# Mutating a minibinder against a Nanoarchaeota nucleotidyltransferase domain

The starting design is a 66-residue helical minibinder that lays its first two helices against a polymerase beta nucleotidyltransferase domain-containing protein from Nanoarchaeota.

Target sequence: MEMDRRAIEIARKIKENLEKKGIKIEKIILFGSRAKENYKKESDYDFIIVSKDFKDIPIFRRMEMVLDIKEDIDVICLTPEEFEREKNFLGSIVSYALKEGIEIKL

Starting binder sequence: NEEDEERARVKRFLRMGFRVVRRALEQHGASAEELRSELLEIARERFSEAEAREIEPRLDEFLRSL

In silico complex, binder last:
């Protein structure tokens, strides 16, 4: 499966943006239609972002950190603890992302 | 132009915010009222008063649809 070069570019922008705000990314997972190569041109890029630096940051403030990125992205920002907990929920977005997603190594 | 970019920012905010709300309600029994308040606080900080007033009823409609 060929990885979407655009997805890698967007992930790099997310990483740079968050690092300027003091958030070191530990894991980025592309999921949804863009991870499966059965997407439409206008489909969003769906990411899970994992960082211990999200600890004690309210969930909407995490979302706010990526609002300046102009591409059509949809992002779920989790601590490692939240990520591990959610992957155990059957039917959760995290469990689906682990099954069908692609981890992007930057 | 700036008006088009501003509307695009509002749309991105609503899209991502609604996903966060839906996920929080599904997983943790979070309070819809608390989630509403938190999202609107950010909206008032990031957008003009007119845009924040536009966002509030859309958030309320979304919450009612759940």
């Amino acid at each position: 499966m060929e990885m979407d070069r655009r997805a890698i570019e967007i992930a790099r922008k997310i990483k740079e943006n968050l690092e300027k705000k003091g958030i070191k990314i530990e894991k980025i997972i592309l999921f949804g239609s863009r991870a499966k190569e059965n997407y439409k041109k206008e489909s969003d890029y769906d990411f899970i972002i994992v960082s211990k630096d999200f600890k004690d940051i309210p969930i909407f403030r995490r979302m706010e950190m990526v609002l300046d990125i102009k591409e059509d992205i949809d992002v779920i920002c989790l601590t490692p603890e939240e990520f591990e907990r959610e992957k155990n929920f059957l039917g959760s977005i995290v469990s689906y992302a682990l099954k069908e997603g692609i981890e992007i190594k930057l | 132009n700036e008006e088009d970019e501003e509307r695009a920012r509002v749309k991105r905010f609503l899209r991502m915010g609604f996903r966060v709300v839906r996920r929080a309600l599904e997983q943790h029994g979070a309070s819809a009222e608390e989630l509403r308040s938190e999202l609107l606080e950010i909206a008032r900080e990031r957008f003009s008063e007119a845009e924040a007033r536009e966002i509030e009823p859309r958030l309320d409609e979304f919450l009612r649809s759940l």

Binder helix 1 rests F13 and M16 on the target's hydrophobic M63 and L67, while its arginines reach target D44, D46, D74 and E86. Helix 2 gathers around target F60. All structures and effects here are computed predictions, and none is confirmed by experiment. Each round mutates the parent sequence, meaning the best design so far.

Round 1. F13L+R15K alters a phenylalanine lying against target M63 and L67 and an arginine paired with target D44. The modelled interface deteriorates sharply. The variant cannot be placed reliably, so neither mutation can be singled out, conservative though both look.

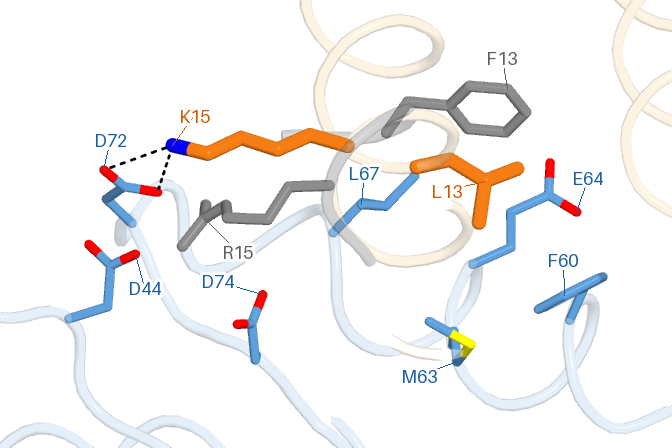
F13L+R15K near target D44, M63 and L67, with old side chains gray, new ones orange and target residues blue. Here and below, any dashes link polar atoms that lie close in one sampled model; the text goes by what most predictions agree on, which may be fewer bonds.

Round 2. E5G+R15M+L39S replaces the salt-bridge partners of target K70 and D44, plus a leucine touching target F60. This is expected to be a much weaker binder. No dependable binding mode emerges; losing charge pairs and hydrophobic cover together may be too costly.

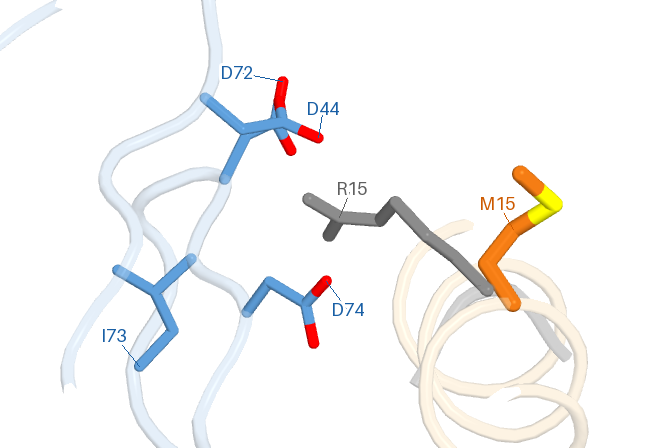
R15M beside target D44, D72 and D74.

Round 3. R19K+R23K exchanges two arginines that touch target I76, the first paired with target D46 and D74, the second with E86. The change is expected to reduce affinity. Binder K19 pairs with target D44 and D74 but leaves D46 and I76, K23 keeps its position's contacts, and binder Q27 loses its hydrogen bond to target E86. Positive charge alone seems not to replace arginine's reach.

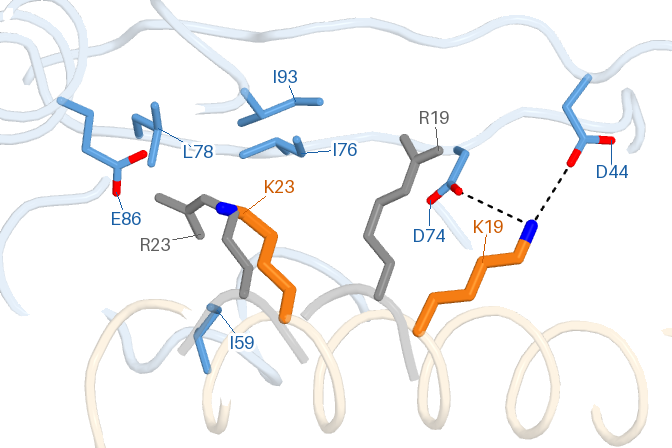
R19K+R23K with target D44, D74, I76 and E86.

Round 4. R15Y+V20R changes the partner of target D44 and a valine against target I59 and F60. Predicted affinity is about level, and the parent sequence stays. Binder Y15 hydrogen-bonds to target D44, while R20 reaches target M63, D74 and the V75 backbone. The new salt bridge to D74 may offset the one removed.

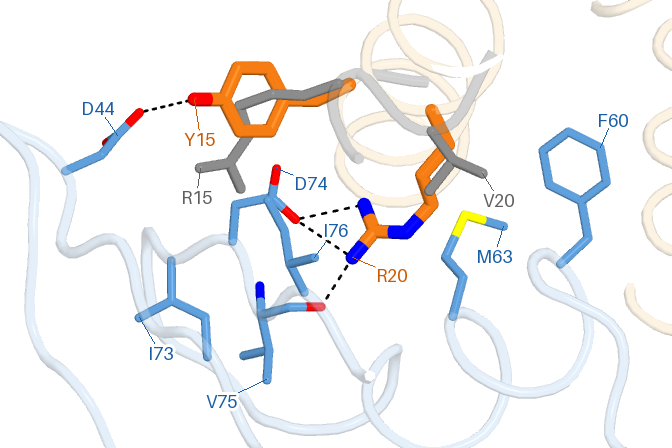
R15Y+V20R among target D44, M63, D74 and V75.

Round 5. R15W+I42Q replaces the same arginine and an isoleucine contacting target F60, R61 and E64. A far weaker binder is predicted. Its placement is uncertain, leaving tryptophan's bulk and glutamine's polarity as possible causes.

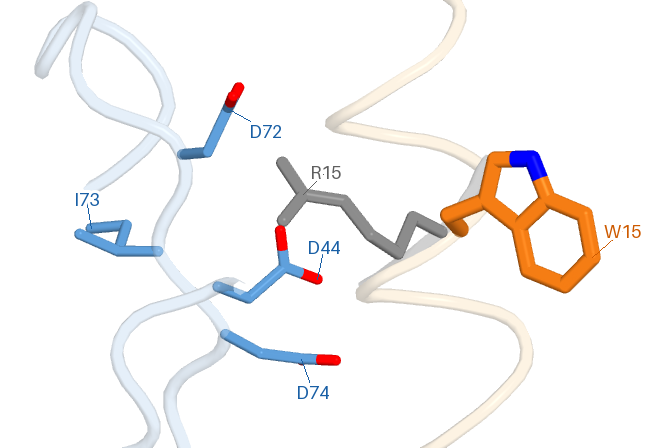
R15W overlaid on the parent's pose, near target D44, D72 and D74.

Round 6. R15I+L35I puts isoleucine at positions facing target D44 and F60, respectively. The pair is expected to reduce affinity greatly. The model settles on no clear arrangement; the cost may come from removing a salt bridge or adding beta-branched residues to helices.

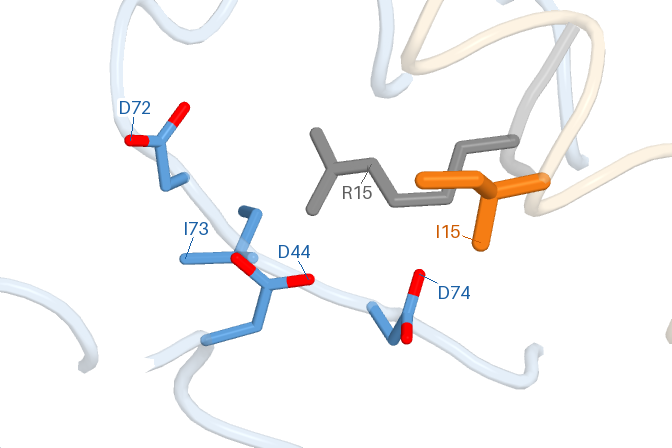
R15I alongside target D44, D72 and D74.

Round 7. L39F enlarges a leucine that leans on target F60. The modelled interface improves, and the mutation enters the parent sequence. Binder F39 still meets target F60, and binder R9 gains a salt bridge to target D68, although E41 loses its bridge to target R61. A second aromatic ring probably covers F60 more fully.

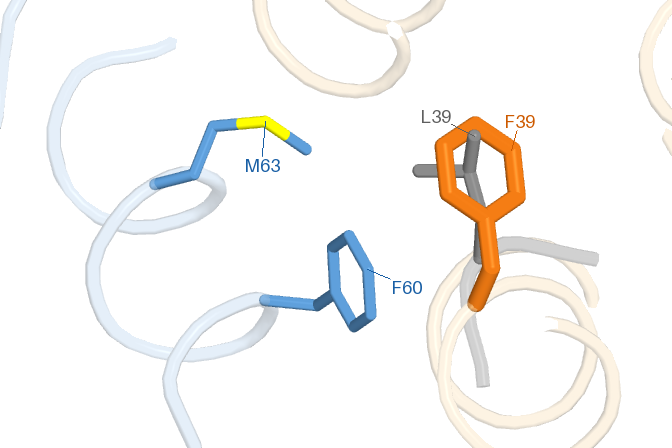
L39F next to target F60 and M63.

Round 8. R19Y+E38W replaces the arginine bridging target D46 and D74 and a glutamate resting on target F60. The variant is expected to be a weaker binder. It docks differently, with Y19 on target I76, E86 and I93, and W38 on target F60, M63 and E64. The added packing apparently fails to repay the lost salt bridges.

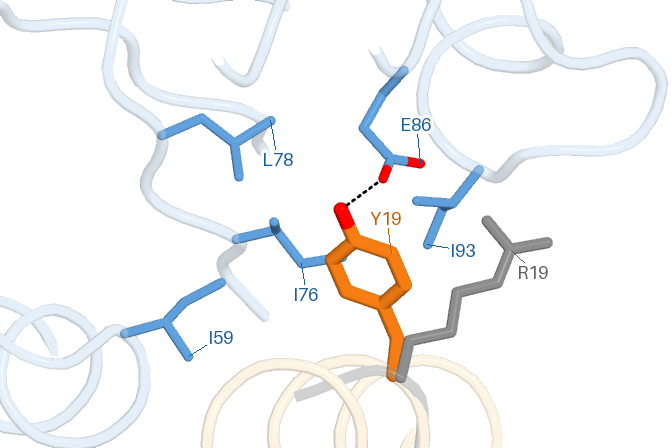
R19Y near target I76, E86 and I93, with the parent overlaid on the variant's pose.

Round 9. R12L+V20D changes an arginine hydrogen-bonded to the target backbone at L67 and I69, and the valine on target I59 and F60. Together they are expected to enhance affinity, and both are kept. Neither new side chain makes much contact, but binder R15 gains salt bridges to target D72 and D74, so the benefit may be indirect.

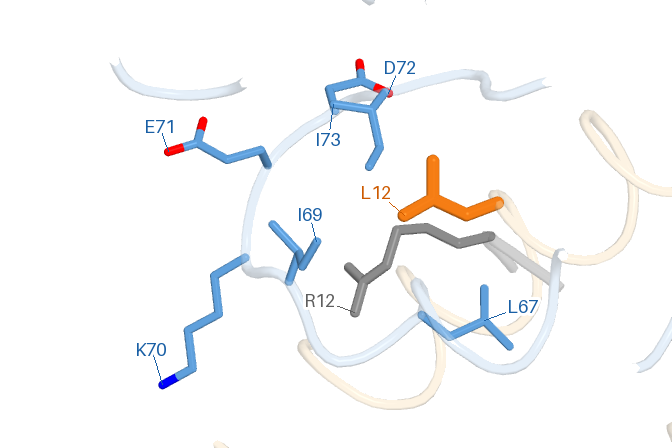
R12L beside target L67, I69, E71 and D72.

Round 10. E45Y replaces a glutamate paired with target R61. The modelled interface deteriorates severely. Binder Y45 only grazes target R61 and E64, and binder R23 slips off target I76. Tyrosine may fit poorly here, but these contacts do not explain so large a drop.

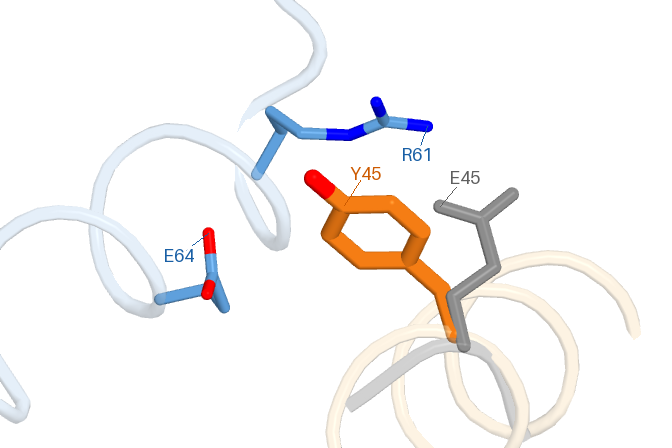
E45Y facing target R61 and E64.

Round 11. F13L+L35I trims the residue on target M63 and L67 and reshapes one on target F60. Expected affinity falls steeply, with no trustworthy complex to inspect. Both mutations appear in earlier large losses, hinting that hydrophobic shape matters, though neither is tested alone.

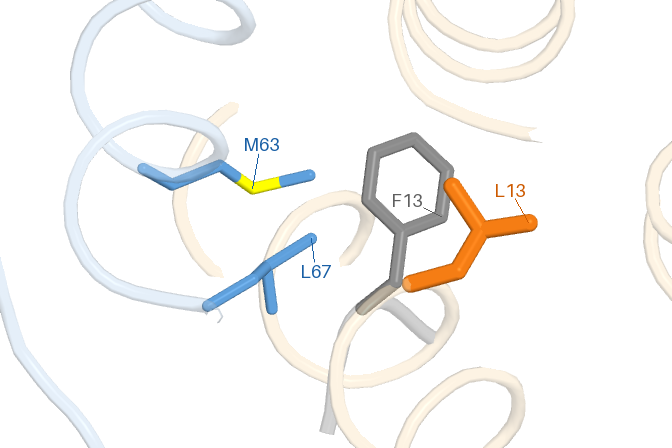
F13L overlaid on the parent's pose, against target M63 and L67.

Round 12. E5D+R15Y+R23H alters three salt-bridging residues: E5 pairs with target K70, R15 with target D44, D72 and D74, and R23 with target E86. A much weaker binder is expected, and its position is unresolved. Y15 is tolerated in round 4 alongside a new arginine, so removing two arginines without replacement may be the problem.

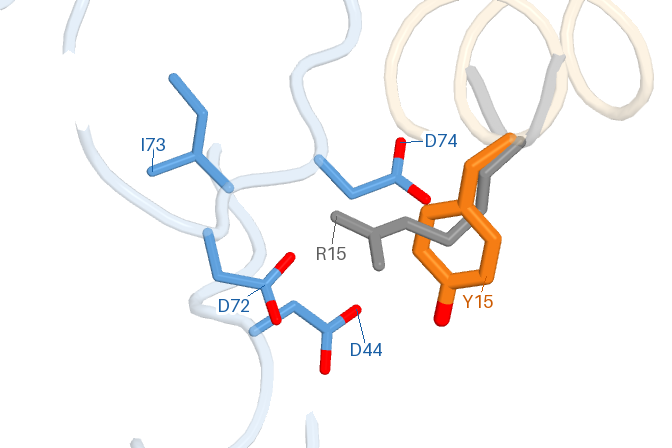
R15Y overlaid on the parent's pose, by target D44, D72 and D74.

Round 13. R19N+F39M+F47Y changes the partner of target D46 and D74, the ring on target F60, and a loop residue skimming target L67. The modelled interface deteriorates greatly. No credible docking results, plausibly because both helices give up useful side chains at once.

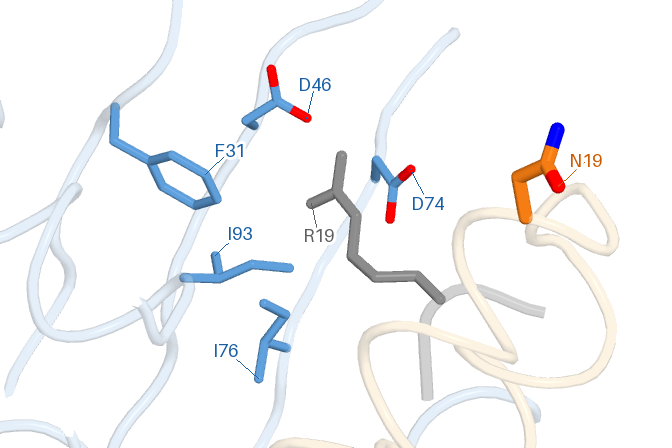
R19N overlaid on the parent's pose, among target F31, D46, D74 and I76.

Round 14. L12R+I42V restores arginine where leucine merely brushes target L67 and E71 to I73, and shortens the residue on target F60, R61 and E64. This is expected to be a stronger binder and becomes the parent sequence. Binder R12 regains hydrogen bonds to the target's L67 and I69 backbone, and V42 keeps the isoleucine's partners, though binder R19 releases target D74. The restored bonds may drive the gain, which would point to V20D as the useful part of round 9.

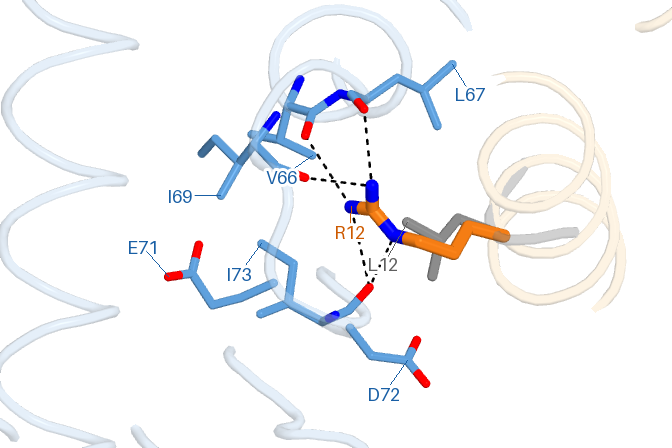
L12R with target V66, L67, I69 and I73.

Round 15. D20S+V42D changes an aspartate lightly touching target I59, F60, M63 and I76, and the valine on target F60, R61 and E64. Predicted affinity drops sharply. The binding geometry is unclear, but a carboxylate beside target F60 and E64 would plausibly suffer both burial and repulsion.

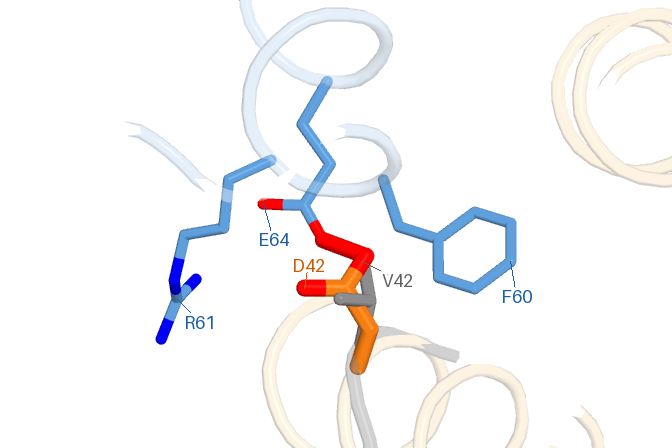
V42D beside target F60, R61 and E64.

Round 16. V21A+E45A shrinks a valine on target F60 and the partner of target R61. The modelled interface is about as good as before, and the parent sequence stands. Binder A21 still touches target F60, A45 makes no lasting contact, and binder R46 gains a salt bridge to target E64. The bridge to R61 looks dispensable here, suggesting that round 10 reflects tyrosine itself.

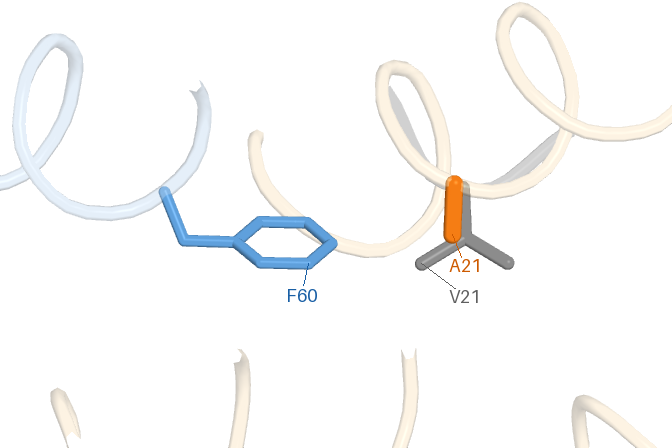
V21A next to target F60.

Round 17. M16D+Q27M replaces a methionine nestled among target M63, V66, D74 and V75, and a glutamine on target F89. The combination is expected to reduce affinity. Binder D16 retains packing only with target M63 and sits near the like-charged D74, while binder R19 loses target D46. These costs probably outweigh M27's contacts with target E86, F89 and S92.

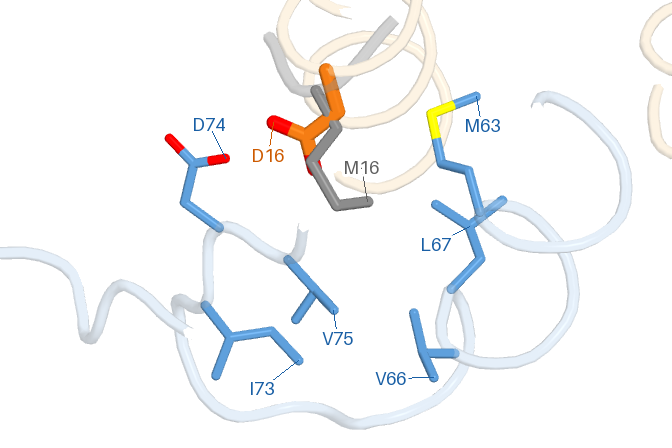
M16D among target M63, V66, D74 and V75.

Round 18. Q27L+H28Y+E61A changes the glutamine on target F89, a histidine on target R85 and E86, and a helix 3 residue without a steady target partner. The modelled interface improves, and all three are carried forward. Binder L27 lies against target E86 and F89 and bonds through its backbone to R85, while Y28 preserves the histidine's contacts, including a hydrogen bond to E86. Leucine's packing is a likely contributor, though it is not isolated.

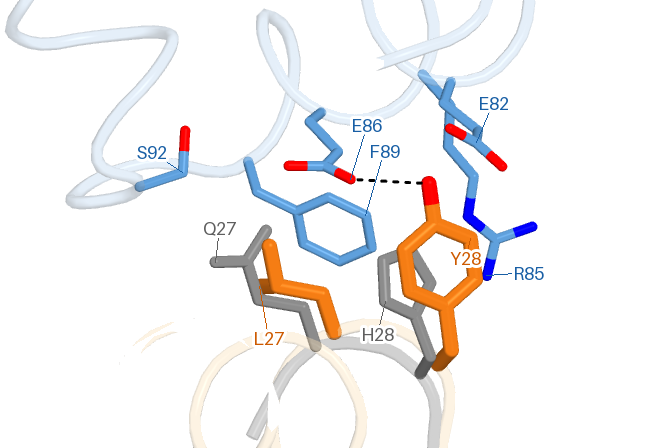
Q27L+H28Y with target R85, E86 and F89.

Round 19. N1S+E38R+E41K alters the free N-terminal residue, a glutamate on target F60, and another just reaching target R61. Expected affinity hardly moves, so the parent sequence is retained. Binder R38 stays on target F60, and K41 brings like charge near target R61, perhaps offset by binder D20 settling against target I59 and F60.

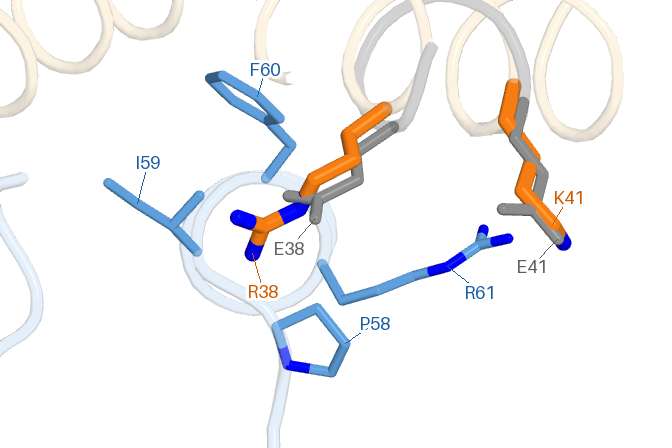
E38R+E41K near target I59, F60 and R61.

The best design is that of round 18, carrying V20D+Q27L+H28Y+L39F+I42V+E61A. Its interface is confidently modelled, and it is expected to be a far stronger binder than the starting design.

Final binder sequence: NEEDEERARVKRFLRMGFRDVRRALELYGASAEELRSEFLEVARERFSEAEAREIEPRLDAFLRSL

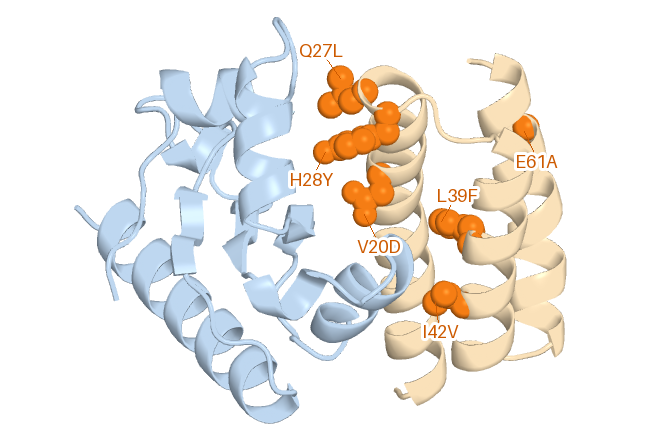
The final complex, with the target pale blue, the binder pale orange and side chains that differ from the start as orange spheres.

Against this target, the predictions favor an arginine-rich helix 1. Binder R15 meets target D44, D72 and D74, R19 meets target D46, R23 meets target E86, and R12 bonds to the target backbone around L67 and I69. Between them, hydrophobic F13 and M16 cover target M63 and L67, while binder L27 and Y28 extend the interface to target R85, E86 and F89.

On helix 2, the predictions favor hydrophobic cover for target F60: leucine at 35, a small branched residue at 42, and phenylalanine at 39, the only gain traced to a single mutation. They disfavor tyrosine at binder position 45. With less certainty, since these come in combinations, they also disfavor aspartate at 16 or 42, leucine at 13, and giving up the arginines at 15, 19 or 23 without a compensating one nearby.